Mutating a nanobody against the UPF0251 protein SANA_04950

The starting design was a nanobody of 118 residues, modelled with all three CDR loops against the UPF0251 protein SANA_04950 from Bacillota. Every structure here came from a model, and every effect on binding was predicted by scoring those interfaces, with nothing measured.

The target sequence, possibly one domain of the protein: MPRPRKHRRIGQGPRFGAFGPDGHPDVENVILQLEEMESLRLMDLEHLDQQACAERMGISRTTFQRIYKIARQKVAESIIEGKRLLIEEACSCPQCQEKRNKSTRL

The starting nanobody: QVKLEESGGGLVQAGGSLRLSCAASGRTDEIAFMGWFRQTPGKERELVAAIYLFIDYTHYADSVKGRFTISRDNAKSTVYLQMNSLKPEDTAVYYCAARRLLSTDYYWGPGTQVTVSS

Predicted structure:
Amino acid sequence: MPRPRKHRRIGQGPRFGAFGPDGHPDVENVILQLEEMESLRLMDLEHLDQQACAERMGISRTTFQRIYKIARQKVAESIIEGKRLLIEEACSCPQCQEKRNKSTRL
Amino acid sequence: QVKLEESGGGLVQAGGSLRLSCAASGRTDEIAFMGWFRQTPGKERELVAAIYLFIDYTHYADSVKGRFTISRDNAKSTVYLQMNSLKPEDTAVYYCAARRLLSTDYYWGPGTQVTVSS
Repeated sequence: MPRPRKHRRIGQGPRFGAFGPDGHPDVENVILQLEEMESLRLMDLEHLDQQACAERMGISRTTFQRIYKIARQKVAESIIEGKRLLIEEACSCPQCQEKRNKSTRL
Repeated sequence: QVKLEESGGGLVQAGGSLRLSCAASGRTDEIAFMGWFRQTPGKERELVAAIYLFIDYTHYADSVKGRFTISRDNAKSTVYLQMNSLKPEDTAVYYCAARRLLSTDYYWGPGTQVTVSS
């Protein structure tokens, strides 16, 4: 069978809201925003060049590069420092909701 | 830099409908997220619906799926929440929220009261 032509699109949402070490509920969280997750999918699963990724998202190449750099740093931080990677808007856990509530406007 | 203002709240009988609007002003060119949260006294704000402007994705809380619809105008400066088949449990202050690209901070509107009477 030929392999699938595309990886799952982010437009249907992430499959899971969190990734982290088994049996360690009290580790610190790293929040991955959906546009950061999309940058990883476009670059590392779809293998598009940066210009094509930026066009797909409707942003400048420079803005895309910044999003992608942050996304990679967050994944590395999660793996290297043993933190839970949370998908901000897809996660309904109490920690994600608490962080949203703490972002109070003045 | 971003200012949000909600409108469209009010009193409605159960089974009725309301449409909330959230107008964004200021630096609206890099807003990545706009969404609606709600809060009842003594409880935390909960996400109701969200739209992610650069990835063509919308999200709904399970409690509102099939009854509420989030949308935006073509100018991308205003989002709407169409609320149908309203229940007394939907009574809350509804807040519009936005987040810019490359930011973890949320801008919030002042909130609009929705009251659903039985």

Numbering runs sequentially along each chain, without an antibody scheme. The binder's CDR2 laid Y52, I55 and Y57 around the target's L34, with F54 against the target's I59. In CDR3, R99 formed salt bridges with the target's E35 and E88, while L101 and L102 rested on the target's helices. From CDR1, F33 leaned on the target's E89.

We began with Y52V, Y57T and L101W. Both tyrosines had touched the target's L34, and L101 had lain against its E35. Computed binding went down sharply, and the model could not place the binder reliably. Shrinking both rings may have uncovered L34, though the bulky tryptophan could also have contributed.

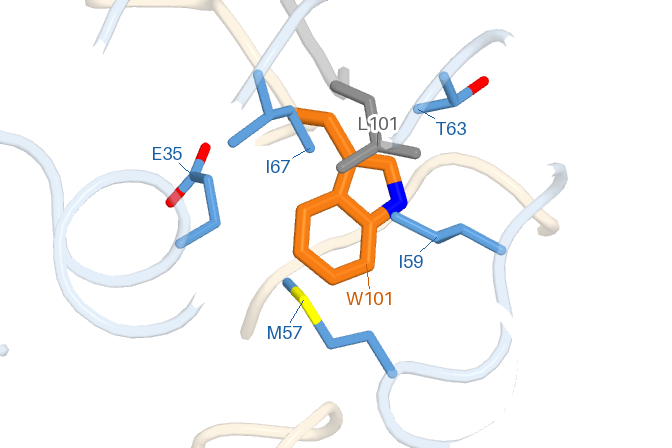
L101W near the target's E35, I59 and I67, with the old side chain gray, the new one orange and target residues blue. Here and below, any dashes link polar atoms that lie close in one sampled model; the text goes by what most predictions agree on, which may be fewer bonds.

Next came F33R, Y52R and I55Y, at positions that had covered the target's E89, L34 and E38. Here too computed binding fell a long way, leaving no trustworthy pose. Arginine might seem a natural partner for glutamate, but it replaces a ring's broad face with a flexible, charged chain, plausibly a poor trade beside a leucine.

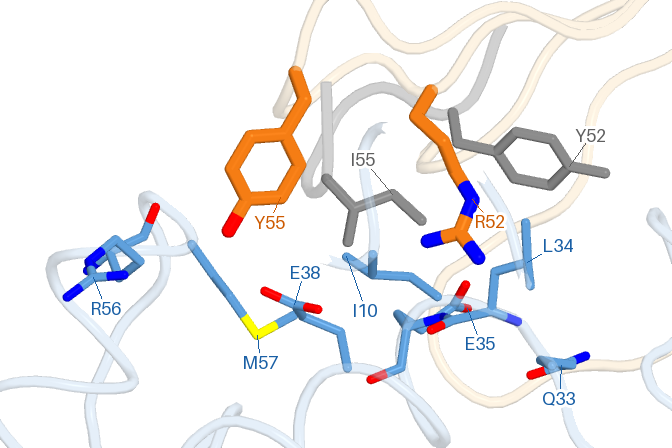
I55Y and Y52R laid onto the earlier pose, near the target's L34, E35 and E38.

Another variant combined A32N, R99Y and S103N. A32 had grazed the target's E35, R99 had paired with E35 and E88, and the backbone of the binder's S103 had hydrogen-bonded to Q33. The result was a large drop in computed binding and an uncertain pose. I suspect the lost positive charge, although three simultaneous mutations cannot establish that.

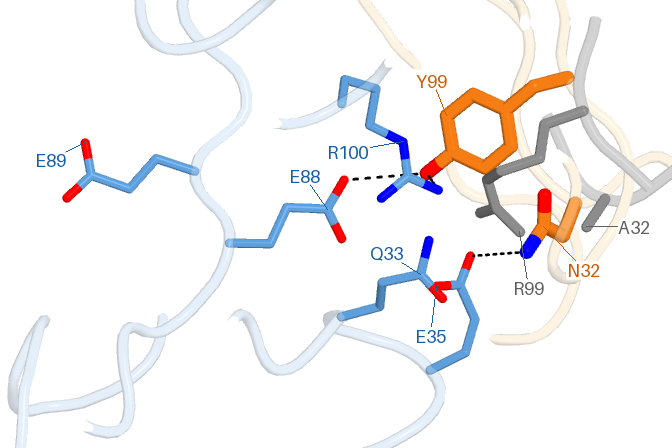
R99Y and A32N with the target's Q33, E35 and E88.

We then tried I55L, T104I and D105P. I55 had sat against the target's L34 and E38, the binder's T104 had only brushed Q33, and D105 had no stable partner. Computed binding held about level, so the starting design stayed. In a shifted pose, the new leucine merely skimmed E38, while the binder's F54 moved from the target's I59 to L34 and E35. Gains and losses may have cancelled.

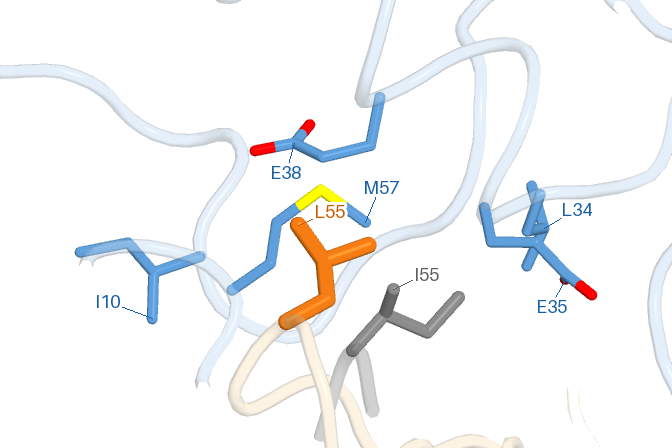
I55L beside the target's L34, E35 and E38.

F33S, I55G and Y57I made three side chains smaller. F33 had touched the target's E89, I55 its L34 and E38, and Y57 its G11, G13 and L34. Computed binding went down. The isoleucine still lay along the target's G11 to G13 loop, but neither it nor the glycine reached L34, and the serine found no partner. Thinner cover over L34 is a likely cost.

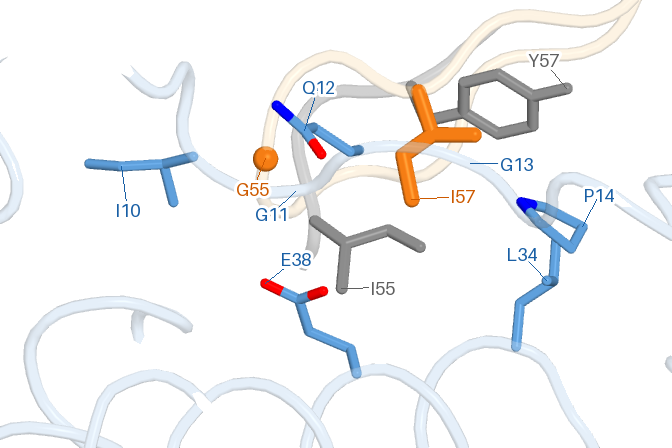
Y57I and I55G near the target's G11 to P14 loop and L34.

Within CDR3 we tested L101R, S103T and Y106Q. The old residues had, in that order, rested on the target's E35 and hydrogen-bonded to its Q33 and E88. Computed binding dropped steeply, and the binder took a different pose. The new arginine paired with the target's E88 but came close to the like charge of the target's R100, and the other two residues hardly engaged. One salt bridge apparently could not replace the original fit.

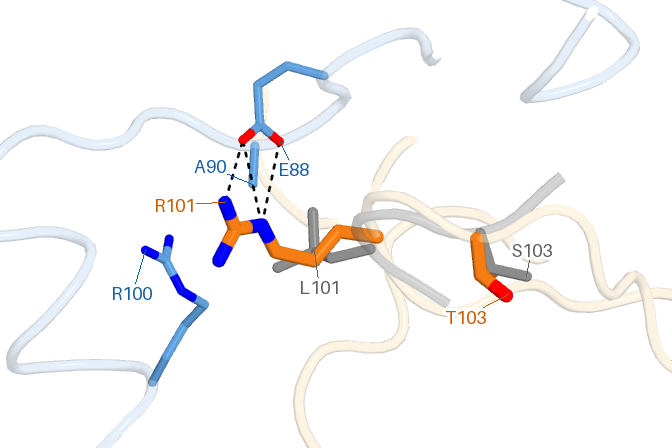
L101R and S103T, with the old binder laid onto the new pose, near the target's E88, A90 and R100.

The following variant carried Y52L, L101F and D105E. Y52 had bridged the target's L34 and E89, L101 had met E35, and D105 had been free of steady contacts. Down went computed binding, by a wide margin, with no dependable pose to inspect. Losing the ring at 52 was a recurring suspect, and the phenylalanine could not be judged separately.

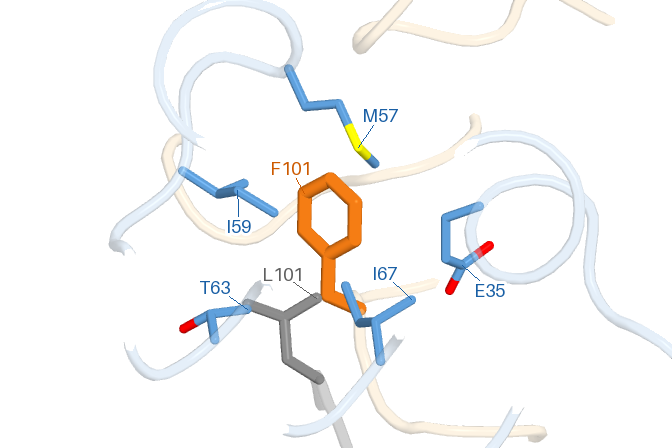
L101F among the target's E35, M57, I59 and I67.

F33Y, Y52K and Y106L altered two residues that had touched the target's E89 and one that had hydrogen-bonded to E88. Computed binding fell heavily, and the model settled on no clear arrangement. Valine, arginine, leucine and lysine at 52 had now all accompanied large losses, always alongside other mutations, suggesting that the position needs an aromatic ring.

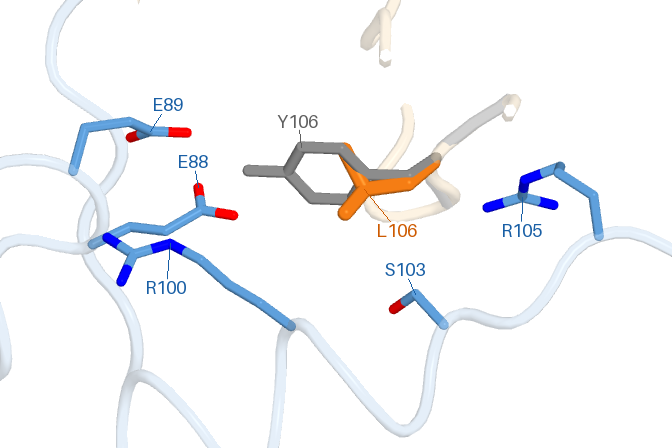
Y106L laid onto the earlier pose, near the target's E88, E89 and R100.

F33H was tested alone, replacing the ring that lay against the target's E89. This brought computed binding down. The histidine made a hydrogen bond to the target's E88, but the binder's R99 and S103 both lost theirs to Q33. The new bond seems to have been worth less than what it disturbed.

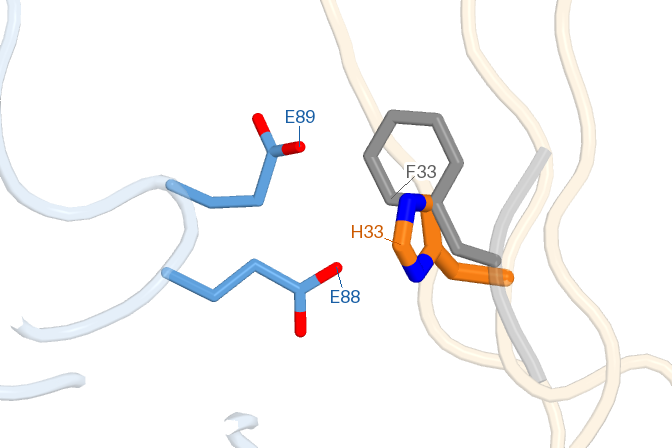
F33H beside the target's E88 and E89.

Then came Y57R, R99N and Y106R. Y57 had spanned the target's G11, G13 and L34, while R99 and Y106 had shared its E88, with R99 also reaching E35. Computed binding went far down, and the pose was unresolved. Arginines added elsewhere did not make up for what was removed, perhaps because the placement of a charge matters more than the total.

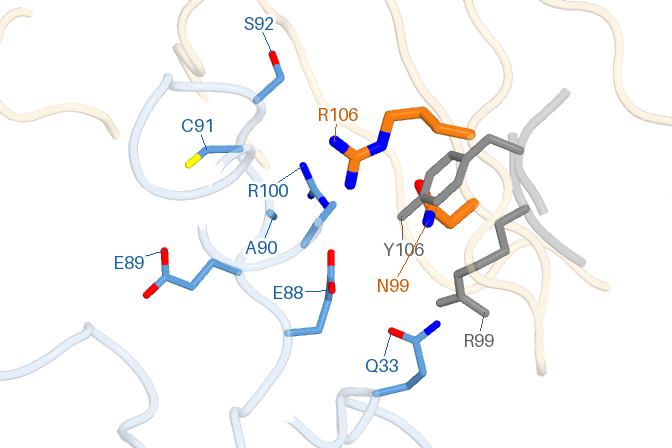
Y106R and R99N near the target's Q33, E88, E89 and R100.

S103T added a methyl group to a binder residue whose backbone bonded to the target's Q33. Computed binding was essentially unchanged, and the mutation was not kept. The bond survived, as one might expect when the main chain makes it. The binder's framework residues R45 and W108 picked up contacts around the target's N101, without evident benefit.

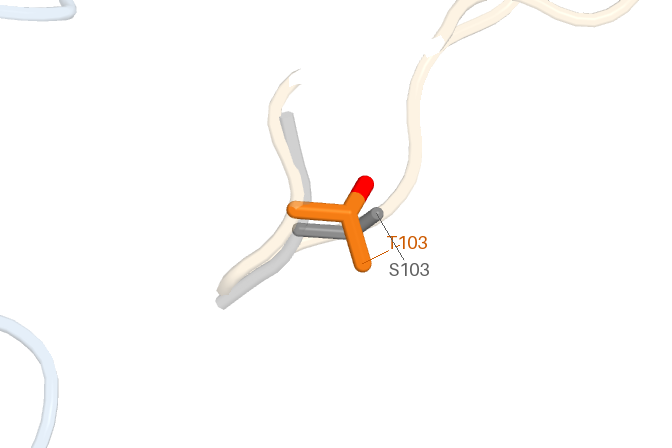
S103T, with no target residue close enough to be drawn.

We moved to F33W, D56E and R99I. F33 had met the target's E89, D56 had no regular contact, and R99 had held E35 and E88. Computed binding declined. In the shifted pose, the tryptophan lay on the target's A90, the glutamate grazed G11, and the isoleucine could form no salt bridge. Hydrogen bonds from the binder's S103 and Y106 also went, and new contacts from its E30 apparently fell short of compensating.

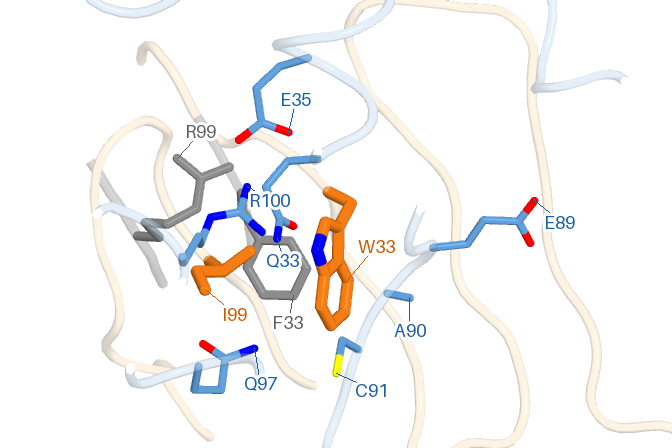
R99I and F33W near the target's Q33, E35, E89 and A90.

Y52W, on its own, enlarged the ring between the target's L34 and E89. Computed binding went up, and this became the best design so far. As the pose adjusted, the tryptophan kept hold of L34 and both lay against and hydrogen-bonded to the target's E88. An indole offers a wide nonpolar face with a hydrogen-bond donor on its edge, which probably suits a site where leucine adjoins glutamate.

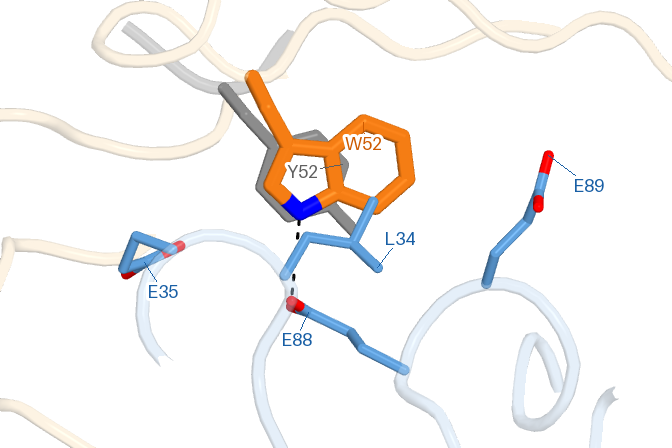
Y52W with the target's L34, E35, E88 and E89.

On that background we added F33S, R100L and L101F. By now F33 only brushed the target's E88, the binder's R100 had no steady partner, and L101 touched the target's E35 and I67. Computed binding rose, and all three were carried forward. The phenylalanine kept both contacts and reached the target's I59, while the binder's F54 left I59 for L34, E35 and E38. Neither the serine nor the leucine engaged the target. Fuller coverage of the two isoleucines is an appealing explanation, but it was not isolated. F33S and L101F had each appeared in variants that lost ground, so their value likely depends on the surrounding mutations.

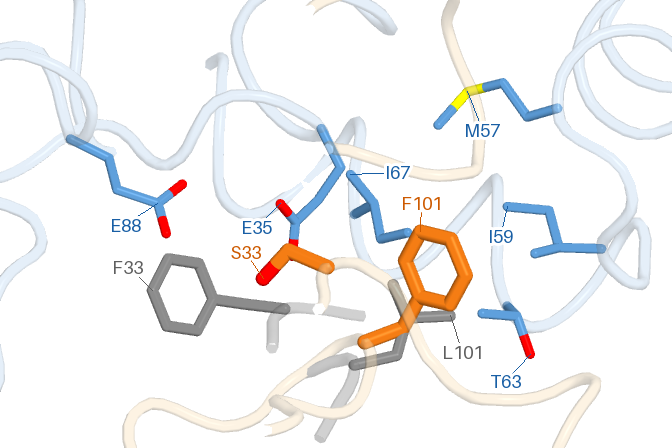
L101F and F33S with the target's E35, I59, I67 and E88.

L53G, Y57F and Y106V followed. L53 had no lasting contact, Y57 lay across the target's G11 to G13, L34 and E89, hydrogen-bonding to the last, and the binder's Y106 now just skimmed the target's S92 and Q97. Up went computed binding, making this the best design so far. The phenylalanine covered the target's G13, P14, L34 and E89, the glycine touched nothing, and the valine lightly met the target's tail. With the pose shifted, the binder's S33 bonded to the backbone of the target's L106, and framework F37 met the target's T104. Several hydrogen bonds were lost, including the one from W52 to E88. The smaller valine may have made room for the tail, though the credit belongs to the set.

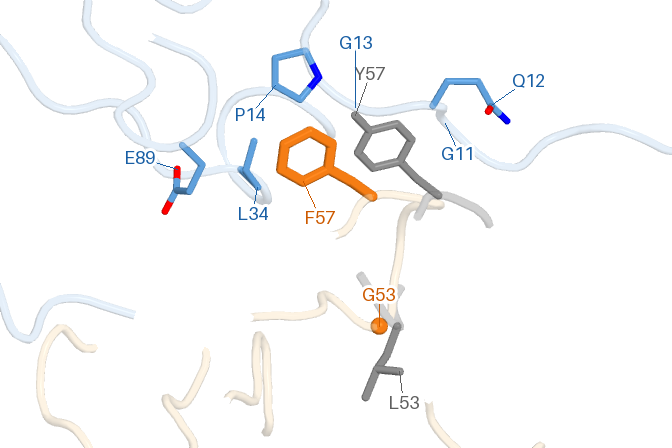
Y57F and L53G near the target's G13, P14, L34 and E89.

R99Y was then made alone. In the best design so far, this arginine formed a salt bridge with the target's E35, lay against the target's L106 and bonded to its backbone. Computed binding went down sharply. The tyrosine rested on the target's R100 instead, and the binder's S33, F37 and W108 lost contacts with the tail. Every replacement of R99 had come with a loss, and this isolated one suggested that its charge and reach help organize the interface.

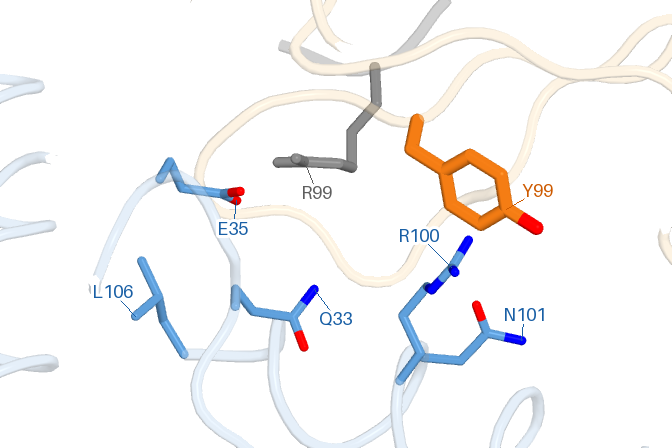
R99Y near the target's Q33, E35, R100 and L106.

A50L enlarged a CDR2 residue that had barely reached the target's L106. Computed binding decreased. The leucine met the target's E89 and the binder's R99 regained a salt bridge with E88, but both S33 and R99 lost their bonds to the backbone of the target's L106. The extra bulk probably crowded the tail out of place.

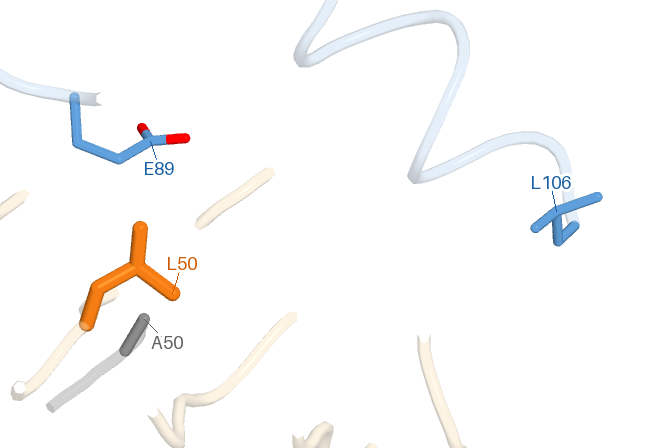
A50L with the target's E89 and L106.

The best design overall therefore carried F33S, Y52W, L53G, Y57F, R100L, L101F and Y106V. Its computed binding was far above that of the start, and its interface was predicted with confidence.

The final sequence: QVKLEESGGGLVQAGGSLRLSCAASGRTDEIASMGWFRQTPGKERELVAAIWGFIDFTHYADSVKGRFTISRDNAKSTVYLQMNSLKPEDTAVYYCAARLFLSTDVYWGPGTQVTVSS

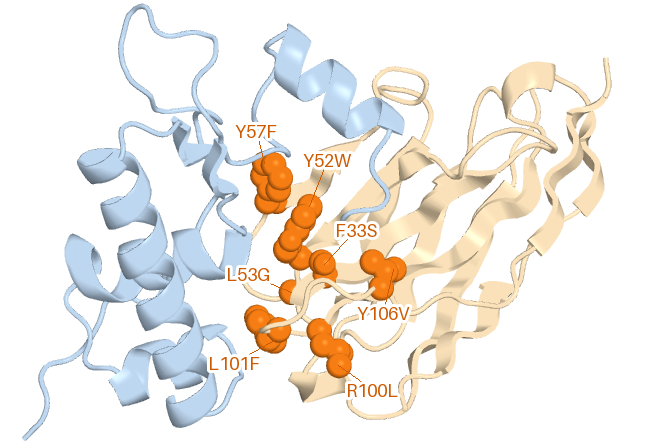
The whole final complex, with the target pale blue, the binder pale orange and side chains that differ from the start as orange spheres.

So what does this target want? The predictions favor a nonpolar cluster around its L34, built from the binder's W52, F54, I55 and F57, with tryptophan at 52 the one gain shown in isolation. They favor hydrophobic residues at binder positions 101 and 102, here phenylalanine and leucine, over the target's I59, T63 and I67. Most consistently, they favor arginine at 99, facing the target's E35. In the final pose, small residues at binder positions 33 and 50 appear to leave room for the target's L106, though contacts with a possibly mobile chain end deserve caution. The predictions argue against removing R99, giving up the ring at 52, adding bulk at 50, and introducing charges simply because glutamates lie nearby.